Scientist: The target is an oxidoreductase from Alphaproteobacteria.

Target sequence: MPLVKGNHVVDDEFVALADEDSIPDRGGILISAARFLADPDGILARDGKVGVIWPNNRDLDDLVPCLSQLAVVGLVFPTFKDGRAYSQARILRERYAYRGELRATGQVLRDQFVFMLRAGFDTFSVKKDSDAEAFAGVAKRYSVFYQPTGDGRVPAFRRRLGFNIAGANP

Starting minibinder: QNKRDVFLHKLQTIFYILQKEEGLDPDIAMEKVMDIYEDFRDYDDDDFDEFSEEELESMIKNAYDNLNR

This is the structural model for those sequences.
């Protein structure tokens, strides 16, 4: 699967393992949360980087003690409408200060790129090479996107859409 | 300058408003934003270029209002 990092399609240095696959002696691996949690000390003692794919319906509590030892945390979008990974990403970055690679996986659309980037995702696993190139193209244009936080443009746009505390349309 | 980017920026603003002004958790706010986005998912860049910014805001408002019915 193509991987987008920054504004480039890159080679993925991690091997994604199914639960029945043998864990190689060396090299970077991506494994399921269930497999990791069955033997975290054994997996982390291995010579090689470890990444975990964490399902969007599982609490982060069991992951937190190992965060400093994980090179990758992958979060899952089962469908593009499912927002739970956005909450997980914010918790990992803001509450737990995770500094490793935060990877968006599953149904990842190029139109979601800026949402995901602002949530703290820094890599994007996409299914098709053409989508990966389009996704990277959005990254190149990111500097032209207006950030909605901390300036006066948000209040004017909000009034035009009718969002306010009282619910009244101006 | 790309009308798709203008549209997506307006959705990002809605996502911000839902969280900061209405106090929604990110997962709920994103679900609402993506429900709006779904009405536009099949438009290509040429389709977006046919809309004025004012038309895009009206279409977004209509989609948002339909979520609240």
């Amino acid at each position: 699967m193509p991987l987008v990092k920054g504004n480039h399609v890159v080679d993925d240095e991690f091997v994604a393992l199914a639960d029945e696959d043998s864990i190689p002696d060396r090299g970077g691996i991506l494994i399921s949360a269930a497999r990791f949690l069955a033997d975290p000390d054994g997996i982390l003692a291995r010579d090689g980087k470890v990444g975990v794919i964490w399902p969007n319906n599982r609490d982060l509590d069991d992951l937190v003690p190992c965060l400093s030892q994980l090179a990758v945390v992958g979060l899952v979008f089962p469908t593009f409408k499912d927002g739970r990974a956005y909450s997980q990403a914010r918790i990992l970055r803001e509450r737990y200060a995770y500094r490793g690679e935060l990877r968006a996986t599953g149904q990842v659309l190029r139109d979601q790129f800026v949402f995901m980037l602002r949530a703290g995702f820094d890599t994007f696993s996409v299914k098709k090479d053409s989508d990966a190139e389009a996704f990277a193209g959005v990254a190149k244009r990111y500097s032209v996107f207006y950030q909605p936080t901390g300036d006066g443009r948000v209040p004017a746009f909000r009034r035009r859409l009718g969002f306010n505390i009282a619910g009244a349309n101006p | 300058q790309n009308k798709r980017d203008v549209f997506l920026h307006k959705l990002q603003t809605i996502f911000y408003i839902l969280q900061k002004e209405e106090g929604l958790d990110p997962d709920i706010a994103m679900e609402k934003v993506m429900d709006i986005y779904e009405d536009f998912r099949d438009y290509d860049d040429d389709d977006f270029d046919e809309f004025s910014e004012e038309e895009l805001e009206s279409m977004i408002k209509n989609a948002y209002d339909n979520l609240n019915r």

All structures and outcomes here are computed predictions, with no experimental check.

The first candidate carries P26E and E38W, both in the binder's helix 2. Pro26 rests on the target's Tyr86, Ser87 and Arg90, and Glu38 forms a salt bridge with its Lys81. How does it fare?

Colleague: It underperforms the starting design in silico. Glu26 gains a salt bridge to the target's Arg90, but Trp38 trades the Lys81 bridge for packing on Phe80, displacing the binder's Arg41 there. The new charge pair may not repay those losses.

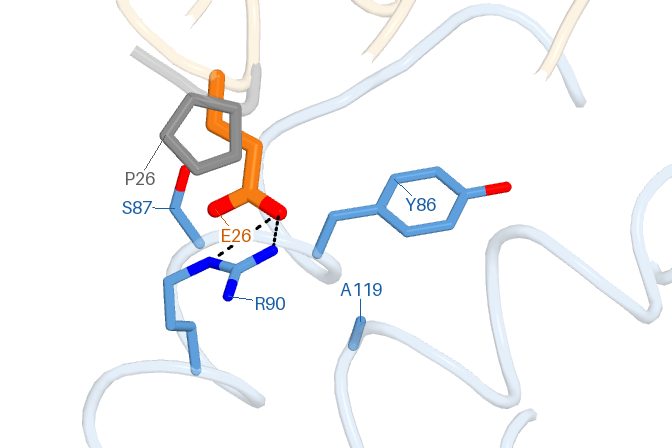
P26E near the target's Tyr86, Ser87 and Arg90, with the old side chain gray, the new one orange and target residues blue. Dashes in these pictures mark polar contacts in a single prediction; the text follows the consensus of the predictions, so the two can differ.

Scientist: What about D5Y and L8K in helix 1? Asp5 pairs with the target's Arg141, and Leu8 lies against its Asp111.

Colleague: That candidate is far less likely to bind, by the model, which finds no reliable placement for it. Removing an acid and adding a base near the target's arginines could be costly, but there are no dependable contacts to confirm that.

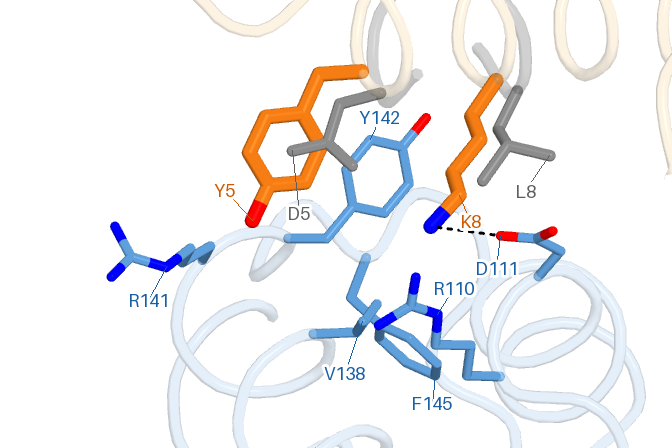
D5Y and L8K with the target's Arg110, Asp111 and Arg141.

Scientist: And E21K with Y64F? Glu21, in helix 1, only grazes the target's Arg158 and Ile165, while Tyr64, in helix 4, leans on its Phe163.

Colleague: The calculation strongly disfavors them, and the binding pose is uncertain. A lysine near the target's Arg158 might be repelled, though the missing tyrosine hydroxyl could also matter.

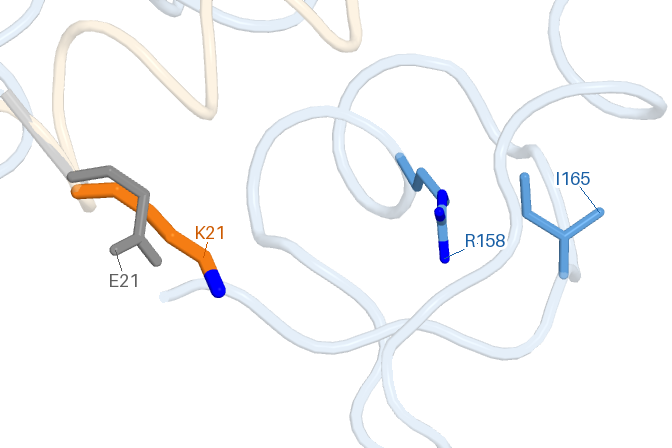
E21K beside the target's Arg158 and Ile165.

Scientist: Suppose we take E38Q and Y64I, altering the partners of the target's Lys81 and Phe163.

Colleague: The result is a poorer predicted binder. Gln38 offers the target's Lys81 only a hydrogen bond, Ile64 moves to its Ile165, and the binder shifts. Losing the charge at position 38 is a plausible cost. The starting design remains the working design.

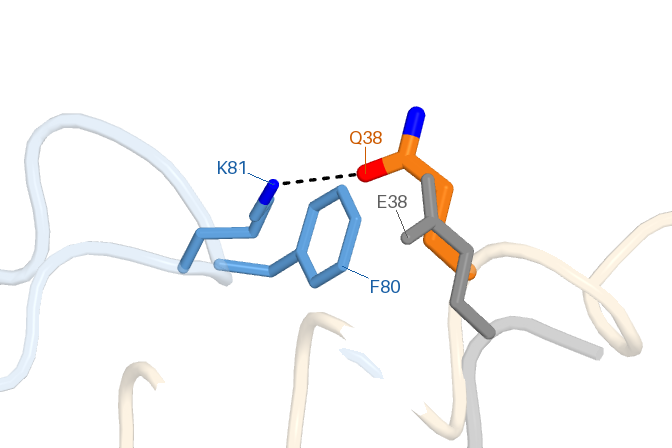
E38Q with the target's Phe80 and Lys81.

Scientist: How about Q12E and D27N? Gln12, in helix 1, touches the target's Val114 and Phe115 and hydrogen-bonds to Arg118. Asp27, in helix 2, sits against the target's Gly83 and Arg84, with a backbone hydrogen bond to Ser87.

Colleague: This candidate outperforms the start in silico and becomes the working design. Glu12 keeps its packing and forms a salt bridge with the target's Arg118, while Asn27 hydrogen-bonds to the backbone of Gly83 and Arg84. Either could help, since charge pairing suits an arginine and an amide suits exposed backbone.

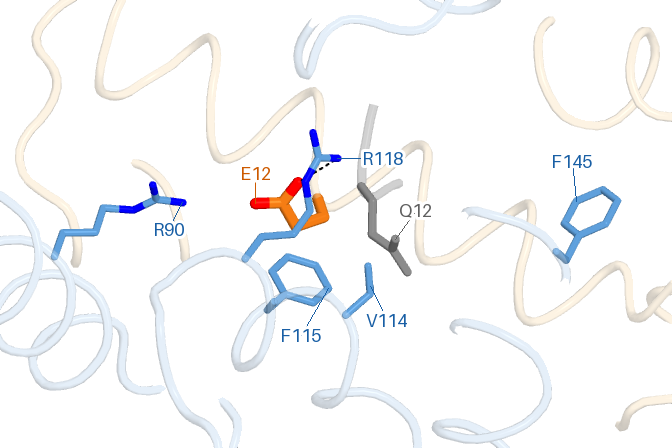
Q12E among the target's Val114, Phe115 and Arg118.

Scientist: Now take N2S, in the opening loop, and E53K, in helix 4. Asn2 brushes the target's Arg110 and Arg141, and Glu53 just reaches its Arg160.

Colleague: By the model, binding is less likely. Neither new residue keeps a lasting contact, and helix 1 slips off the target's Phe157 and Arg158. Reversing a charge near Arg160 might contribute, but such faint contacts explain little.

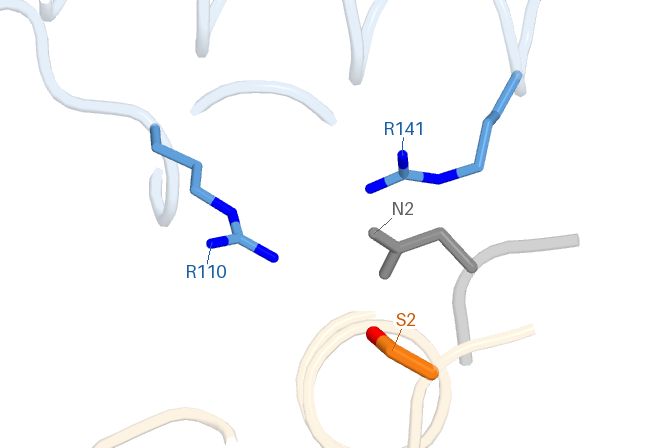
N2S near the target's Arg110 and Arg141.

Scientist: What do Q19S and E57Q do? Gln19, in helix 1, hardly meets the target's Arg90. Glu57, in helix 4, bridges to its Arg160 and touches Leu161.

Colleague: The calculation has no real preference, so the working design stays. Ser19 remains marginal, and in a shifted pose Gln57 hydrogen-bonds to the backbone of the target's Gly162. The Arg160 bridge appears replaceable.

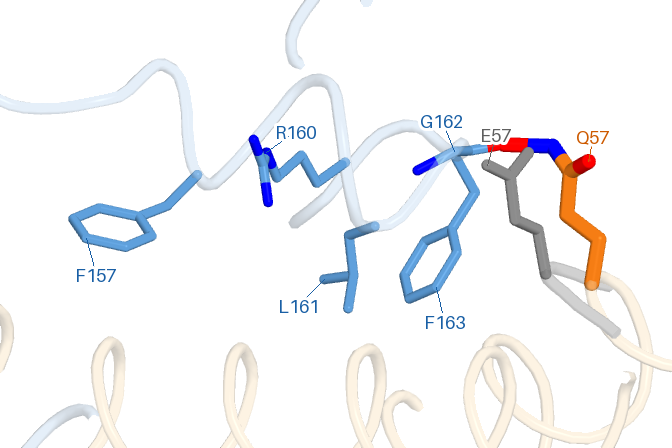
E57Q with the target's Arg160, Leu161 and Gly162.

Scientist: Consider E12M and N27R. Glu12 holds the salt bridge to the target's Arg118, and Asn27 bonds to the backbone at its Gly83 and Arg84.

Colleague: They make a much poorer predicted binder. Met12 preserves the packing but cannot pair charges, and Arg27 brings a positive charge close to the target's Arg84. Both mutations probably worsen the electrostatic match.

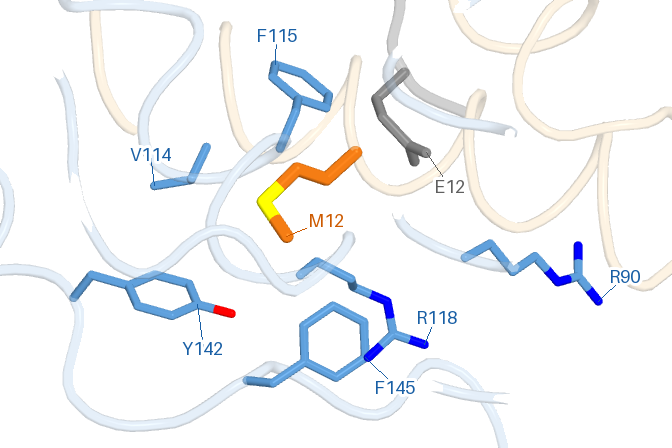
E12M among the target's Val114, Phe115 and Arg118.

Scientist: In helix 1, what about R4Q and K10W? Arg4 pairs with the target's Asp111 but lies near its Arg110. Lys10 rests on the target's Phe157, close to Arg160.

Colleague: This one underperforms badly in silico, with no trustworthy pose. Losing the Asp111 bridge or accommodating a bulky tryptophan may outweigh any relief from repulsion, but the two cannot be separated.

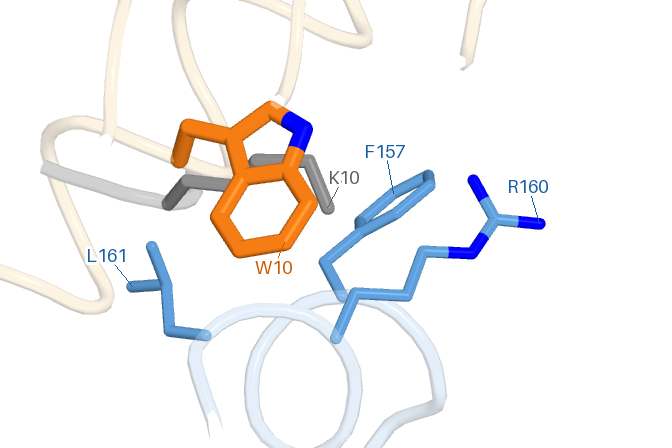
K10W beside the target's Phe157, Arg160 and Leu161.

Scientist: And L11M with E38Q? Leu11, in helix 1, skims the target's Phe115, and Glu38 still pairs with its Lys81.

Colleague: The pair is disfavored by the calculation. Met11 settles against the target's Phe115, but Gln38 again reduces the salt bridge to a hydrogen bond, and helix 1 loses contacts as the binder moves. Suspicion of a neutral residue at 38 grows, although it is never changed alone.

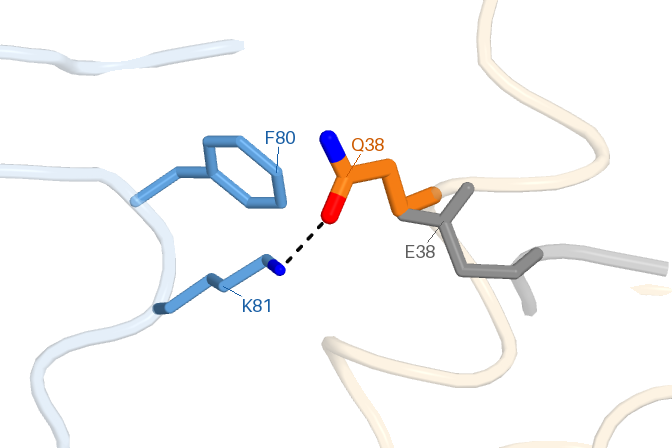
E38Q next to the target's Phe80 and Lys81.

Scientist: Take P26Y and E31S, both in helix 2. Pro26 now touches just the target's Ser87, and Glu31 has no consistent partner.

Colleague: Here the model makes binding more likely, and both mutations enter the working design. The pose adjusts, with Tyr26 spreading over the target's Tyr86, Ser87 and Arg90, and Ser31 hydrogen-bonding to the backbone of Lys81 and Gly83. A ring probably covers that patch well, while a short hydroxyl side chain can get close to the backbone.

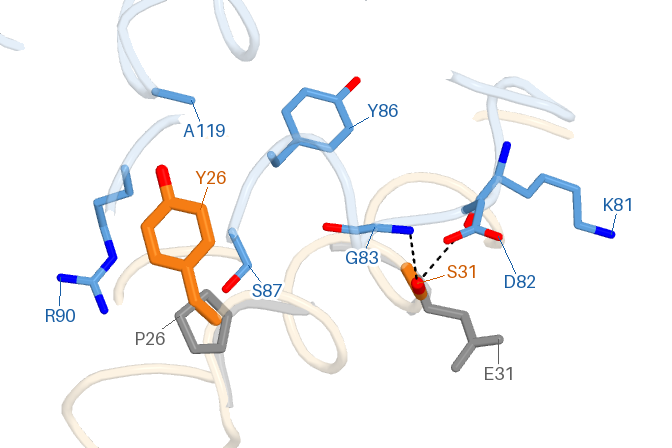
P26Y and E31S with the target's Lys81, Gly83, Tyr86, Ser87 and Arg90, the old binder laid onto the new pose.

Scientist: What happens with D5V and E57K? Asp5 bridges to the target's Arg141 and hydrogen-bonds to Tyr142, while Glu57 bridges to its Arg160.

Colleague: We get a poorer predicted binder. Val5 lies against the target's Arg141, Tyr142 and Phe145, and Lys57 against Gly162 and Phe163, but both bridges disappear. Since a neutral residue at 57 is tolerated in an earlier candidate, the lost Asp5 or the added positive charge is the likelier cost.

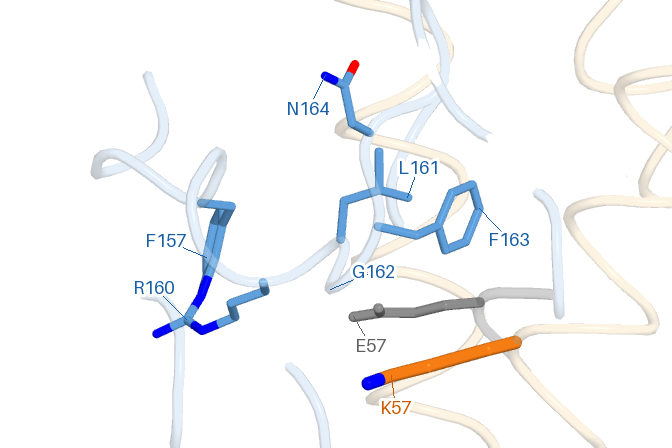
E57K near the target's Arg160, Gly162 and Phe163.

Scientist: How about Y16D and E38D? Tyr16, in helix 1, contacts the target's Val154. Glu38 lies against its Phe80 and pairs with Lys81.

Colleague: The calculation favors this candidate, which takes over as the working design. Asp16 joins the binder's Glu12 in pairing with the target's Arg118, and Asp38 keeps the contacts of the longer glutamate. The added bridge is the likelier benefit, though the mutations come together.

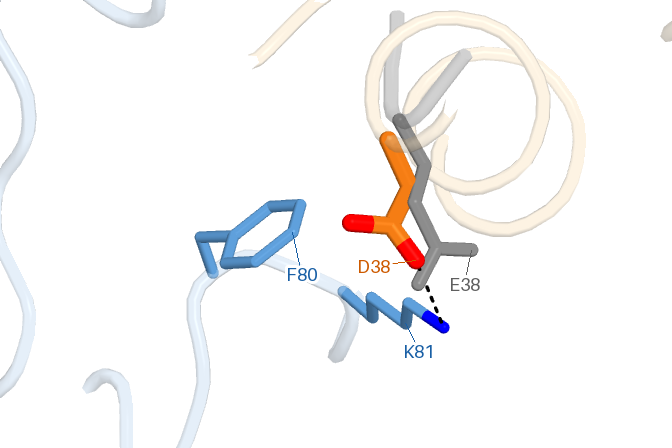
E38D with the target's Phe80 and Lys81.

Scientist: Then D16N and Y26E? Asp16 has that Arg118 bridge, and Tyr26 covers the target's Tyr86, Ser87 and Arg90.

Colleague: In silico they underperform by a wide margin. Asn16 loses steady contact, and the pose moves. Glu26 bonds to the target's Ser87 and pairs with Arg90 but leaves Tyr86. As in the first candidate, that bridge seems insufficient to offset what is lost.

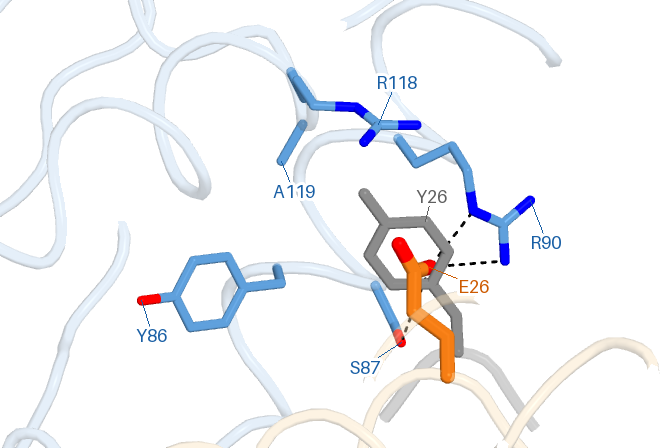
Y26E with the target's Tyr86, Ser87 and Arg90.

Scientist: What of L8I and H9E in helix 1? Leu8 touches the target's Asp111, and His9 its Tyr142 and Phe157.

Colleague: Binding is about as likely as before, by the model, and neither is kept. Ile8 also reaches the target's Val114, while Glu9 leaves Tyr142 to bond with Tyr146 and pair with Arg159. Losses elsewhere, including Glu12's packing on the target's Arg118, may cancel the gains.

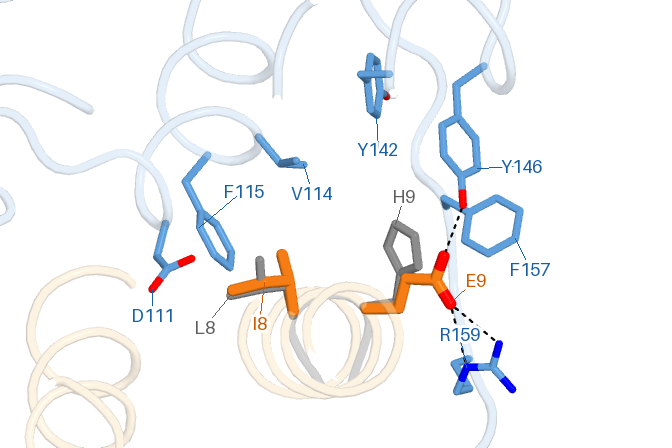
L8I and H9E with the target's Asp111, Val114, Tyr146 and Arg159.

Scientist: And I17T with Y37F? Ile17, in helix 1, meets the target's Ile165. Tyr37, in helix 2, lies on its Phe80 and hydrogen-bonds to Asp111.

Colleague: That is a far poorer predicted binder. Thr17 makes no lasting contact, and helix 1 loses packing on the target's Phe157 and Leu161. Phe37 reaches the target's Leu109 but lacks the hydroxyl for Asp111. Both the hydrophobic contact and the hydrogen bond could matter.

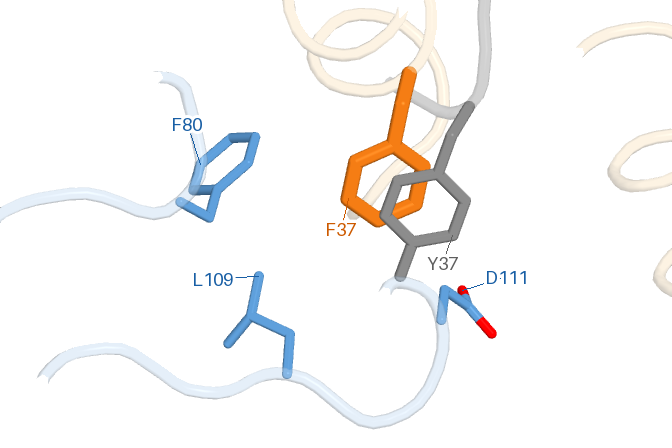
Y37F with the target's Phe80, Leu109 and Asp111.

Scientist: What about Y26W and N27M? Tyr26 sits on the target's Tyr86, Ser87 and Arg90, and Asn27 touches its Gly83 and bonds to the Arg84 backbone.

Colleague: They come out roughly level in silico and are not adopted. Trp26 extends to the target's Arg118 and Ala119, and Met27 keeps the packing, with a backbone hydrogen bond to Ser87. The pose shifts and the binder's His9 and Lys10 lose contacts, perhaps offsetting the wider coverage.

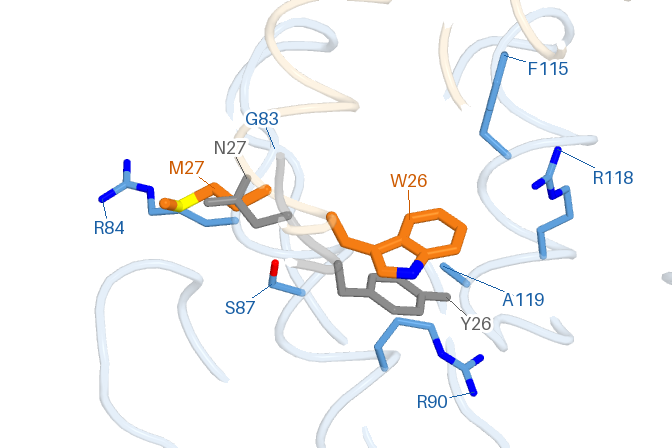
Y26W and N27M with the target's Gly83, Arg84, Ser87, Arg90 and Arg118.

Scientist: Which design comes out best overall?

Colleague: The working design with Q12E, Y16D, P26Y, D27N, E31S and E38D. It is a far better predicted binder than the start, and its interface is modelled with confidence.

Final sequence: QNKRDVFLHKLETIFDILQKEEGLDYNIAMSKVMDIYDDFRDYDDDDFDEFSEEELESMIKNAYDNLNR

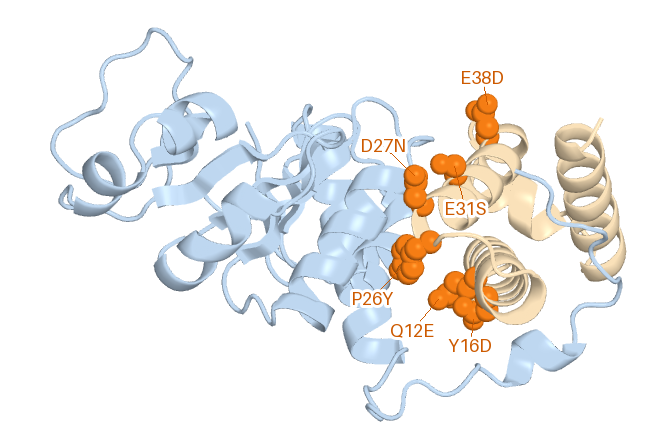
The final complex, with the target pale blue, the binder pale orange and side chains that differ from the start as orange spheres.

Scientist: So what does this target want from a binder?

Colleague: The predictions favor well-placed acids around a hydrophobic center, though paired mutations leave each position's share uncertain. The binder's Asp5 pairs with the target's Arg141, Glu12 and Asp16 with Arg118, and an acid at 38 with Lys81. The binder's Arg4 and Tyr37 both engage the target's Asp111.

For packing, the binder's Met30, Val33 and Met34 gather on the target's Phe115, while Ile14, Ile17 and Tyr64 meet its Ile165. The calculations favor an aromatic ring at binder position 26, an uncharged residue at 27, and a small hydrogen-bonding side chain at 31 facing the target's backbone.

They argue against removing those acids, adding positive charge near the target's arginines, making position 17 small and polar, or dropping the hydroxyl at 37. They also disfavor glutamate at 26 in both candidates that carry it, so an extra salt bridge is no guarantee of better predicted binding.